# A minibinder on the acidic flank of a bacterial amino acid racemase

The surface covered by this binder was a glutamate-rich helix and a neighbouring loop on a bacterial amino acid racemase. The starting design was a helical minibinder of 93 residues.

Target sequence: MAEAKHIGILMHSAEGALLCHRTAVHEGIRRMGPHNHPKITMSGRAMRHALAAWEAGDHASIRALFAEDAEALAAAGCDFFVLPDNSAHIALEAAGDPLPLPCLHIGEVVGDIAAERGFAKVGVLGTRWTMMGPVYAGAFERRGIGWTTPEAATQDRLHDIIMDELCLGRFERESIAFYERAIEGLAEAGCDAVALVCTEIPLIISEENSALPVLDSTRLLAVAAVDVALGERPMPSWRGGPVGG

Starting binder: MSEFFRREARELLRRVDPRDPDLIFELFRRKYGRDDEERLRRLSERVLRAFFMNFMRILREYFPAFRRIPDFDRFAEDRWRDFLRLFRERFGN

Backbone model:
């Protein structure tokens, strides 16, 4: 049998990378048997090294850091990589030289799965920057899928809950209920799925307490990476830059 | 899925046909209405349908009795009609 491809995980969000790694291991074990999974290398620098560039909107400098990190993954023998950080895909999409490895794009994965499952309109929940950003808008629009976010006041509260509570390990009943009601609002607006495009939201929202089917972006990326590694999803050809042309 | 709900559902499914609308209503009530039936009463029909359809997908995912039902999408649509009637009778407007 052909050996599974070697998965690279580029760490930008530490929590996203850890979740992606754990999910890939568990999926590998499920598909390949006890104690078995594709080879995985995780590499990347602390977020601190990119903060000034993010504050300045200097996506080219951030992309250059990712290219360096991808070189490390290539040197370790990775066949492709993922970056389990939704907003960081803004920087990956910046124009520039091809990245040293093919990359499986998180928004394209979620978009593909939404299309495969026949969803017509997807609500998007994340930080203010991800909900307002181009990554998921582009992914859904390229596939003819409608999308929306909650209104601005709701976005602000959702964002503050992530930053002030979830990132600190606090899971307040009122805040969980607020997320549940936000999803109900997306259902009222005609959404037939909700995409969770922040690593921390799945700590309080799952299929168990959501009115809508859940697209957990980080877990879906990890499973898609295992699919690529096992030859059940095509190897990505994208090496950074604009998606779709 | 909580182990408590999963255990309750298994016990009921040993005794009641998974196609029974009253069983599906009771499973829904136990999963979503355990602590706050008033919340359920406040849901619009559109939101309630979304909850119901997602719940049916979860039942299919976790329970062999539901996975064995052919043409599950049609089954879910038929059960939605029964569910809505039972919901209105129980929580009544």

The target helix presented Glu180, Arg181, Glu184, Ala187 and Glu188, and the loop ran from Glu207 to Pro213. The binder's fourth helix lay across both. All structures and changes in binding described here were computed, and none was measured in a laboratory.

## Along the target helix

Round 1 tried S44R, at a binder loop serine that hydrogen-bonded to the target's Glu188. The prediction was essentially unchanged, so the starting design remained the running best. The arginine only grazed Glu188, forming no salt bridge in place of the hydrogen bond.

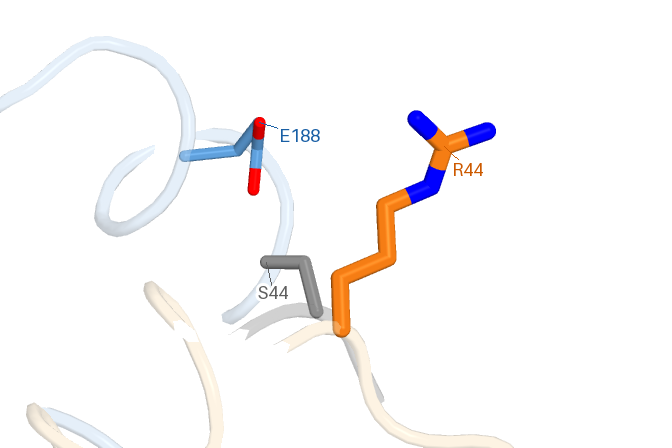
S44R beside target Glu188, with the old side chain in gray, the new one in orange and the target in blue. In every panel, a dashed line is a polar contact in that particular model; the text follows the consensus of the predictions, so the two can differ.

Round 2 made F51A, removing a fourth-helix ring that rested on the target's Glu184, Ser210 and Ala211. It performed about equally in silico and was not kept. Alanine retained only the Ala211 contact, while binder Lys31 gained a hydrogen bond to the Glu208 backbone. The ring apparently contributed little at this stage.

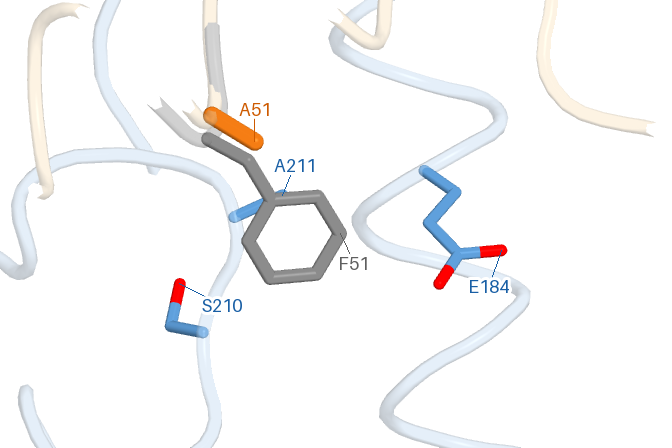
F51A with target Glu184, Ser210 and Ala211.

In round 3, L43Y replaced a loop leucine that just brushed the target's Glu184. Expected affinity hardly moved, and leucine stayed. The tyrosine lay against Glu184 and hydrogen-bonded to it, so an added bond did not guarantee a gain.

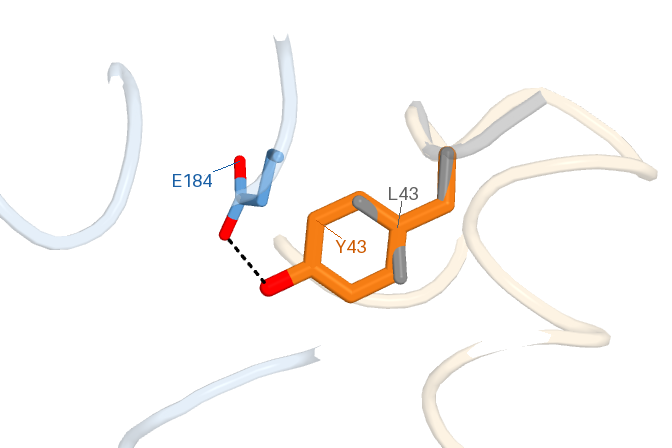
L43Y beside target Glu184.

## Around Glu208

Round 4 tested K31F in the binder's second helix, where lysine formed a salt bridge with the target's Glu208. The variant outperformed the start in silico and became the running best. Phenylalanine leaned on the same glutamate. An exposed salt bridge competes with water, and covering the residue with a ring may have been worth more.

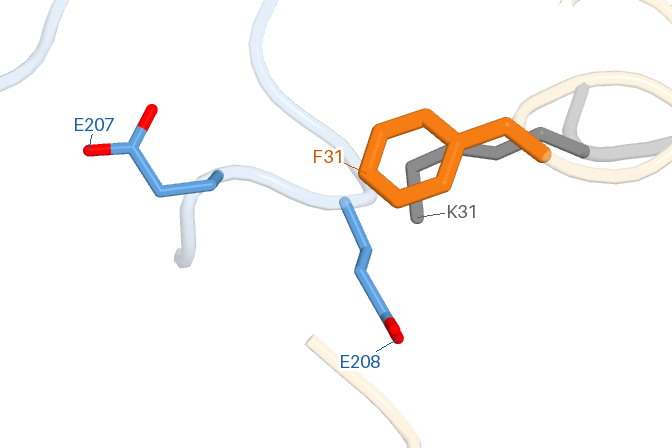
K31F with target Glu207 and Glu208.

Round 5 brought S2D, at a residue whose backbone hydrogen-bonded to the target's Glu208. It came out level in the prediction and was set aside. The bond survived, as one might expect of a contact that does not use the side chain.

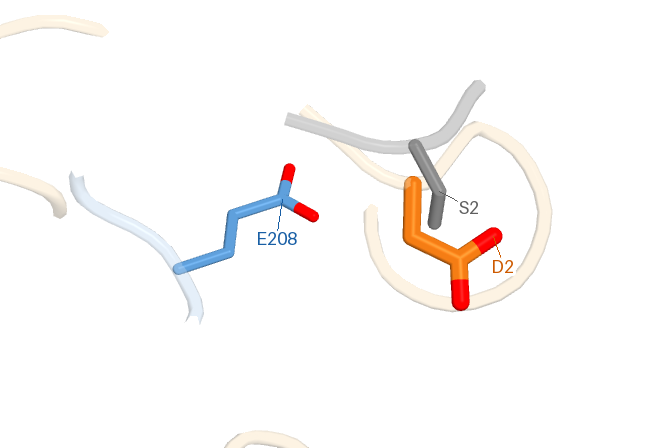
S2D beside target Glu208.

## Between the helix and the loop

Round 6 tried F51Y, adding a hydroxyl to the ring that sat on the target's Glu184, Ser210 and Ala211. This substitution was expected to enhance affinity and was carried forward. Tyrosine preserved the packing and hydrogen-bonded to Glu184, probably giving an already well-placed ring a polar anchor.

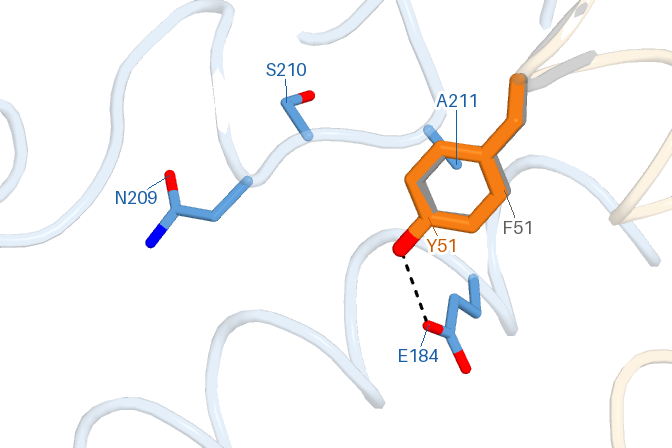
F51Y with target Glu184, Asn209, Ser210 and Ala211.

In round 7, A50L enlarged a binder alanine that touched the target's Ala211. It came out behind in the prediction and was dropped. Leucine met Ala187 instead, and the binder lost its Arg39 salt bridge to Glu184, its Ser44 hydrogen bond to Glu188 and its Ile58 contact with Glu207. Such scattered losses suggested that the extra bulk had shifted the binder.

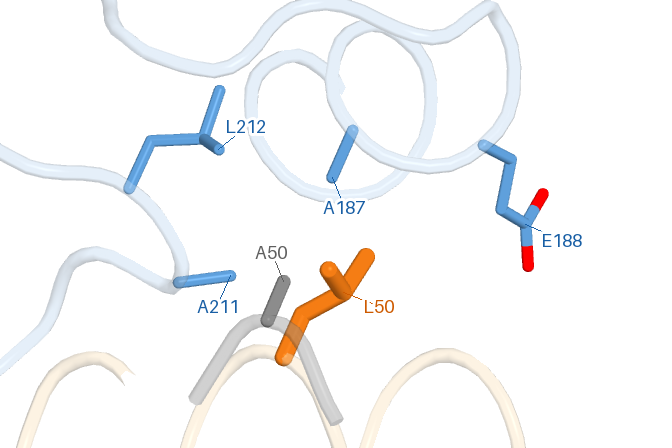
A50L with target Ala187, Glu188, Ala211 and Leu212.

Round 8 made N54Q. The binder's asparagine hydrogen-bonded to the backbone of the target's Ser210 and Leu212 and lay against Leu212 and Pro213. The variant came out ahead in the prediction and took over as the running best. Glutamine kept those contacts, added hydrogen bonds to Glu207, including its backbone, and touched Ala211.

Elsewhere, binder Ile58 gained contact with Glu208, while Ser2 lost its bond to Glu208, Arg46 its bond to the Glu188 backbone, and Arg57 its salt bridge to Glu207. The longer amide's fuller grip on the loop seemed to outweigh those losses.

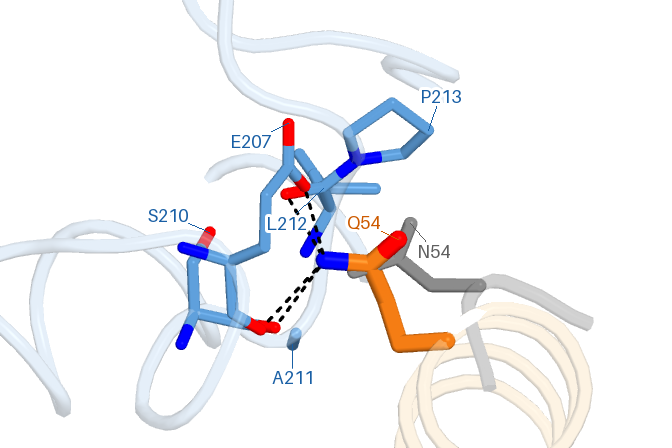
N54Q with target Glu207, Ser210, Ala211, Leu212 and Pro213.

Round 9 tested A50D, again at the alanine touching the target's Ala211. It underperformed severely in silico and was discarded. No reliable binding arrangement emerged. A carboxylate would probably be costly to bury here, and together with the leucine result this pointed to a snug site suited to a small, uncharged residue.

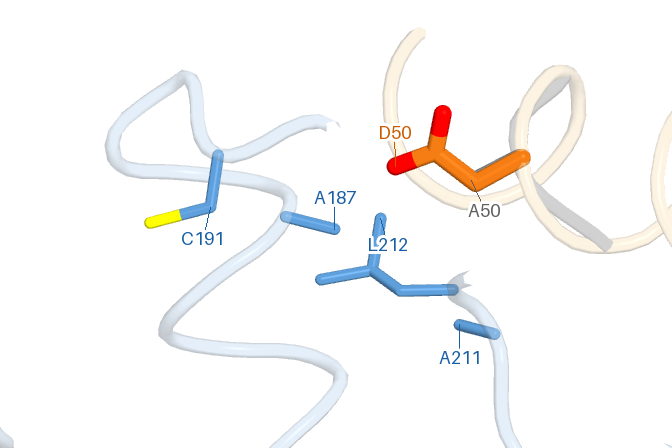
A50D laid onto the earlier design's pose, with target Ala187, Cys191, Ala211 and Leu212.

In round 10, V47I lengthened a fourth-helix valine resting on the target's Glu184. The prediction showed no clear difference, so valine remained. Isoleucine reached Glu188 as well, and binder Arg39 came against the target's like-charged Arg181. The site seemed to tolerate a slightly larger hydrophobic group without rewarding it.

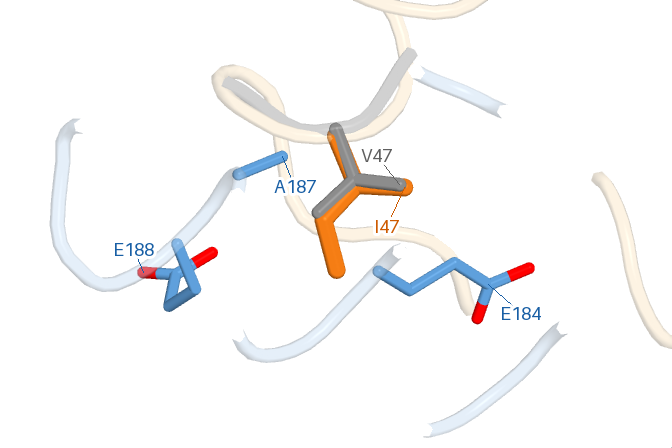
V47I with target Glu184, Ala187 and Glu188.

## The rim near Glu208

Round 11 made Y32N, at a second-helix tyrosine in only glancing contact with the target's Glu208. It was a draw in silico and was not adopted. Asparagine made no lasting contact, and binder Arg39 again approached Arg181. The tyrosine had probably done little for the interface.

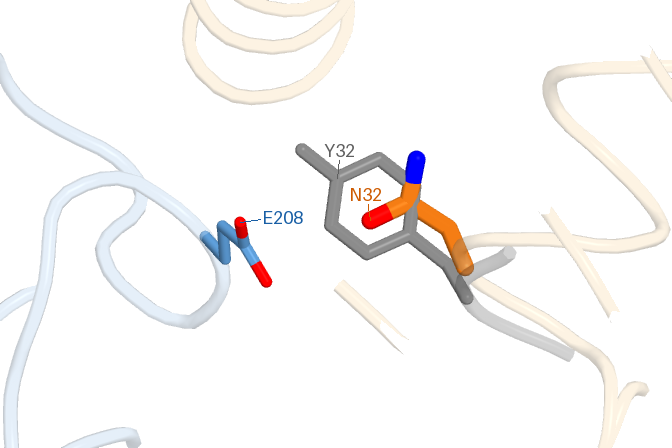
Y32N near target Glu208.

## Over Glu184

Round 12 tried Y51V, replacing the tyrosine that hydrogen-bonded to the target's Glu184 and packed across Glu184, Ser210 and Ala211. It fell far behind in the prediction, and tyrosine was retained. The variant could not be placed with confidence. Lost packing was an incomplete explanation, since alanine had been tolerated in the starting design. Valine's branched shape suits helices less well, and the altered binder may also have come to depend more on this position.

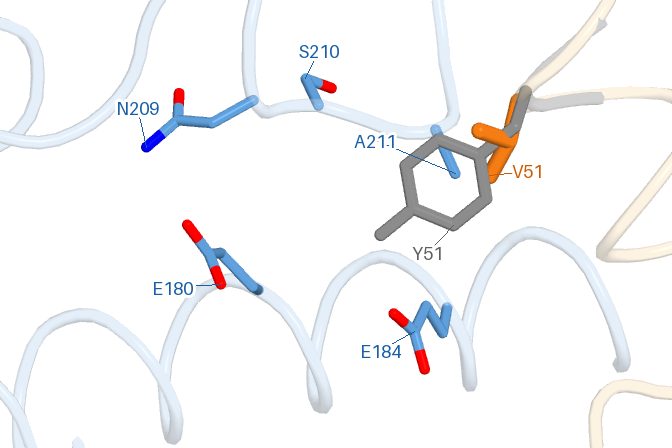
Y51V laid onto the earlier design's pose, with target Glu180, Glu184, Asn209, Ser210 and Ala211.

In round 13, V47Q changed the valine lying on the target's Glu184. It was expected to reduce affinity sharply and was rejected. The model gave no dependable pose. With valine and isoleucine both accepted, the position likely needed a compact nonpolar group against the glutamate's carbon chain.

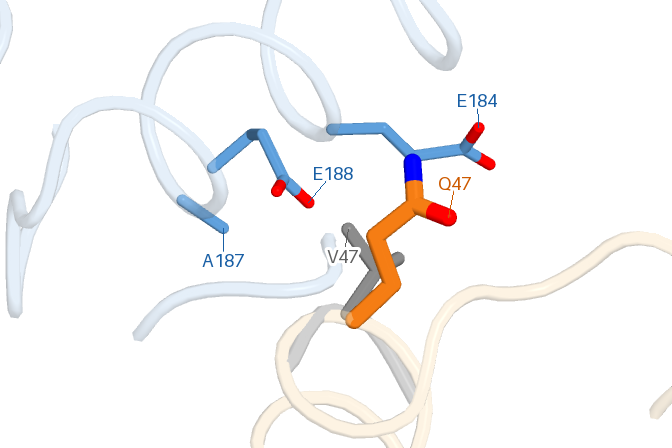
V47Q laid onto the earlier design's pose, with target Glu184, Ala187 and Glu188.

## The fourth helix and its surroundings

Round 14 tested E61R, at a binder glutamate with no persistent target contact. It outperformed the running best in silico and replaced it. The arginine made no persistent contact either. Binder Arg39 moved near Arg181, but that had also happened in neutral rounds, so the contacts did not explain the gain. Reversing a negative charge may have improved long-range attraction to this acidic surface.

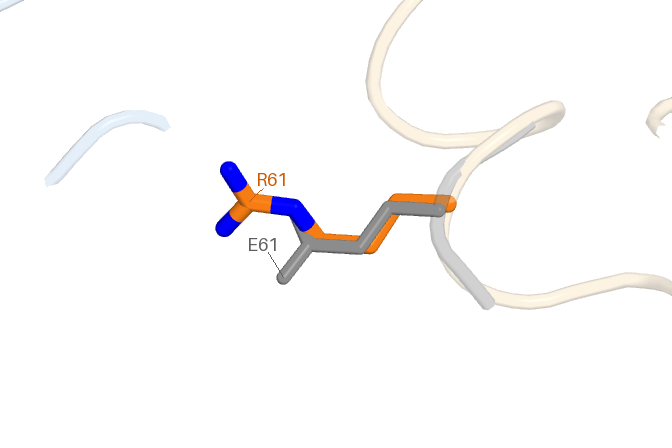
E61R, with no target residue close enough to be drawn.

Round 15 made Y51D, exchanging the tyrosine bonded to the target's Glu184 and resting on Ser210 and Ala211. A large reduction in affinity was predicted, and the substitution was dropped. No trustworthy pose was found. Aspartate would remove the ring and its hydrogen bond while probably being repelled by Glu184.

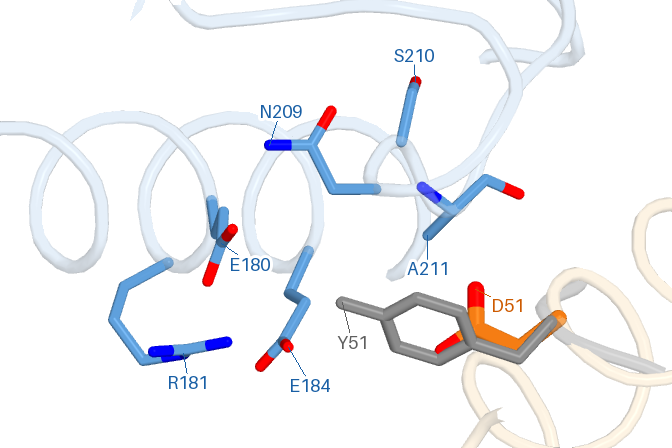
Y51D laid onto the earlier design's pose, with target Glu180, Arg181, Glu184, Asn209, Ser210 and Ala211.

Round 16 tried Y51N, at the same tyrosine spanning the target's Glu184, Ser210 and Ala211. It came out well behind in the prediction, leaving the running best intact. The binder adopted a different pose, with asparagine hydrogen-bonded to the Ala211 backbone and touching Pro213. Charge alone therefore seemed not to explain the aspartate result. Like valine, both residues are short and poorer helix formers than alanine.

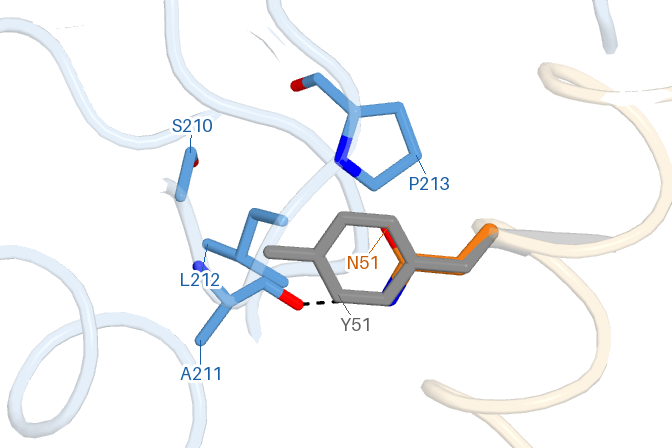
Y51N with the old binder laid onto the new pose, beside target Ser210, Ala211, Leu212 and Pro213.

## What this surface wants from a binder

The overall best design came from round 14 and carried K31F, F51Y, N54Q and E61R. It far outperformed the start in silico, with a confidently predicted interface.

Final binder: MSEFFRREARELLRRVDPRDPDLIFELFRRFYGRDDEERLRRLSERVLRAYFMQFMRILRRYFPAFRRIPDFDRFAEDRWRDFLRLFRERFGN

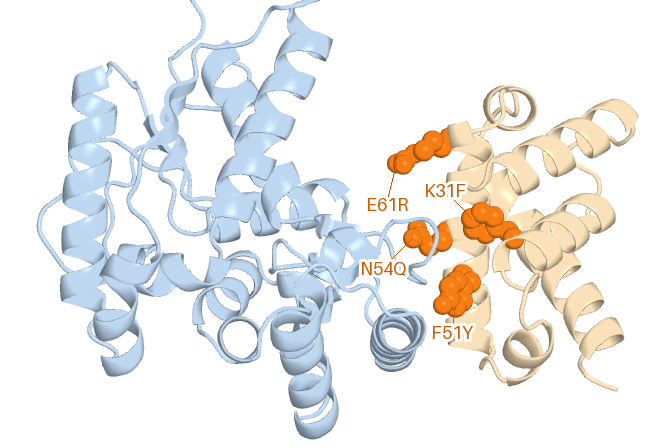
The final complex, with the target in pale blue, the binder in pale orange and the side chains that differ from the start as orange spheres.

The predictions favored an interface carried by the binder's fourth helix. Position 47 suited valine or isoleucine against the target's Glu184, and position 50 a small alanine against Ala211. Tyrosine at 51 linked the target helix to the loop, while glutamine at 54 hydrogen-bonded along the loop's backbone. Beyond that core, the predictions preferred phenylalanine to lysine at 31, over Glu208, and arginine to glutamate at 61. The substitutions tried at 2, 32, 43 and 44 made little difference.

The changes to avoid, by the same predictions, were bulk or negative charge at binder position 50, a polar glutamine at 47, and valine, aspartate or asparagine in place of Tyr51. Acidic as this surface was, the modelled gains came mostly from close packing and well-placed hydrogen bonds, and none came with a new salt bridge.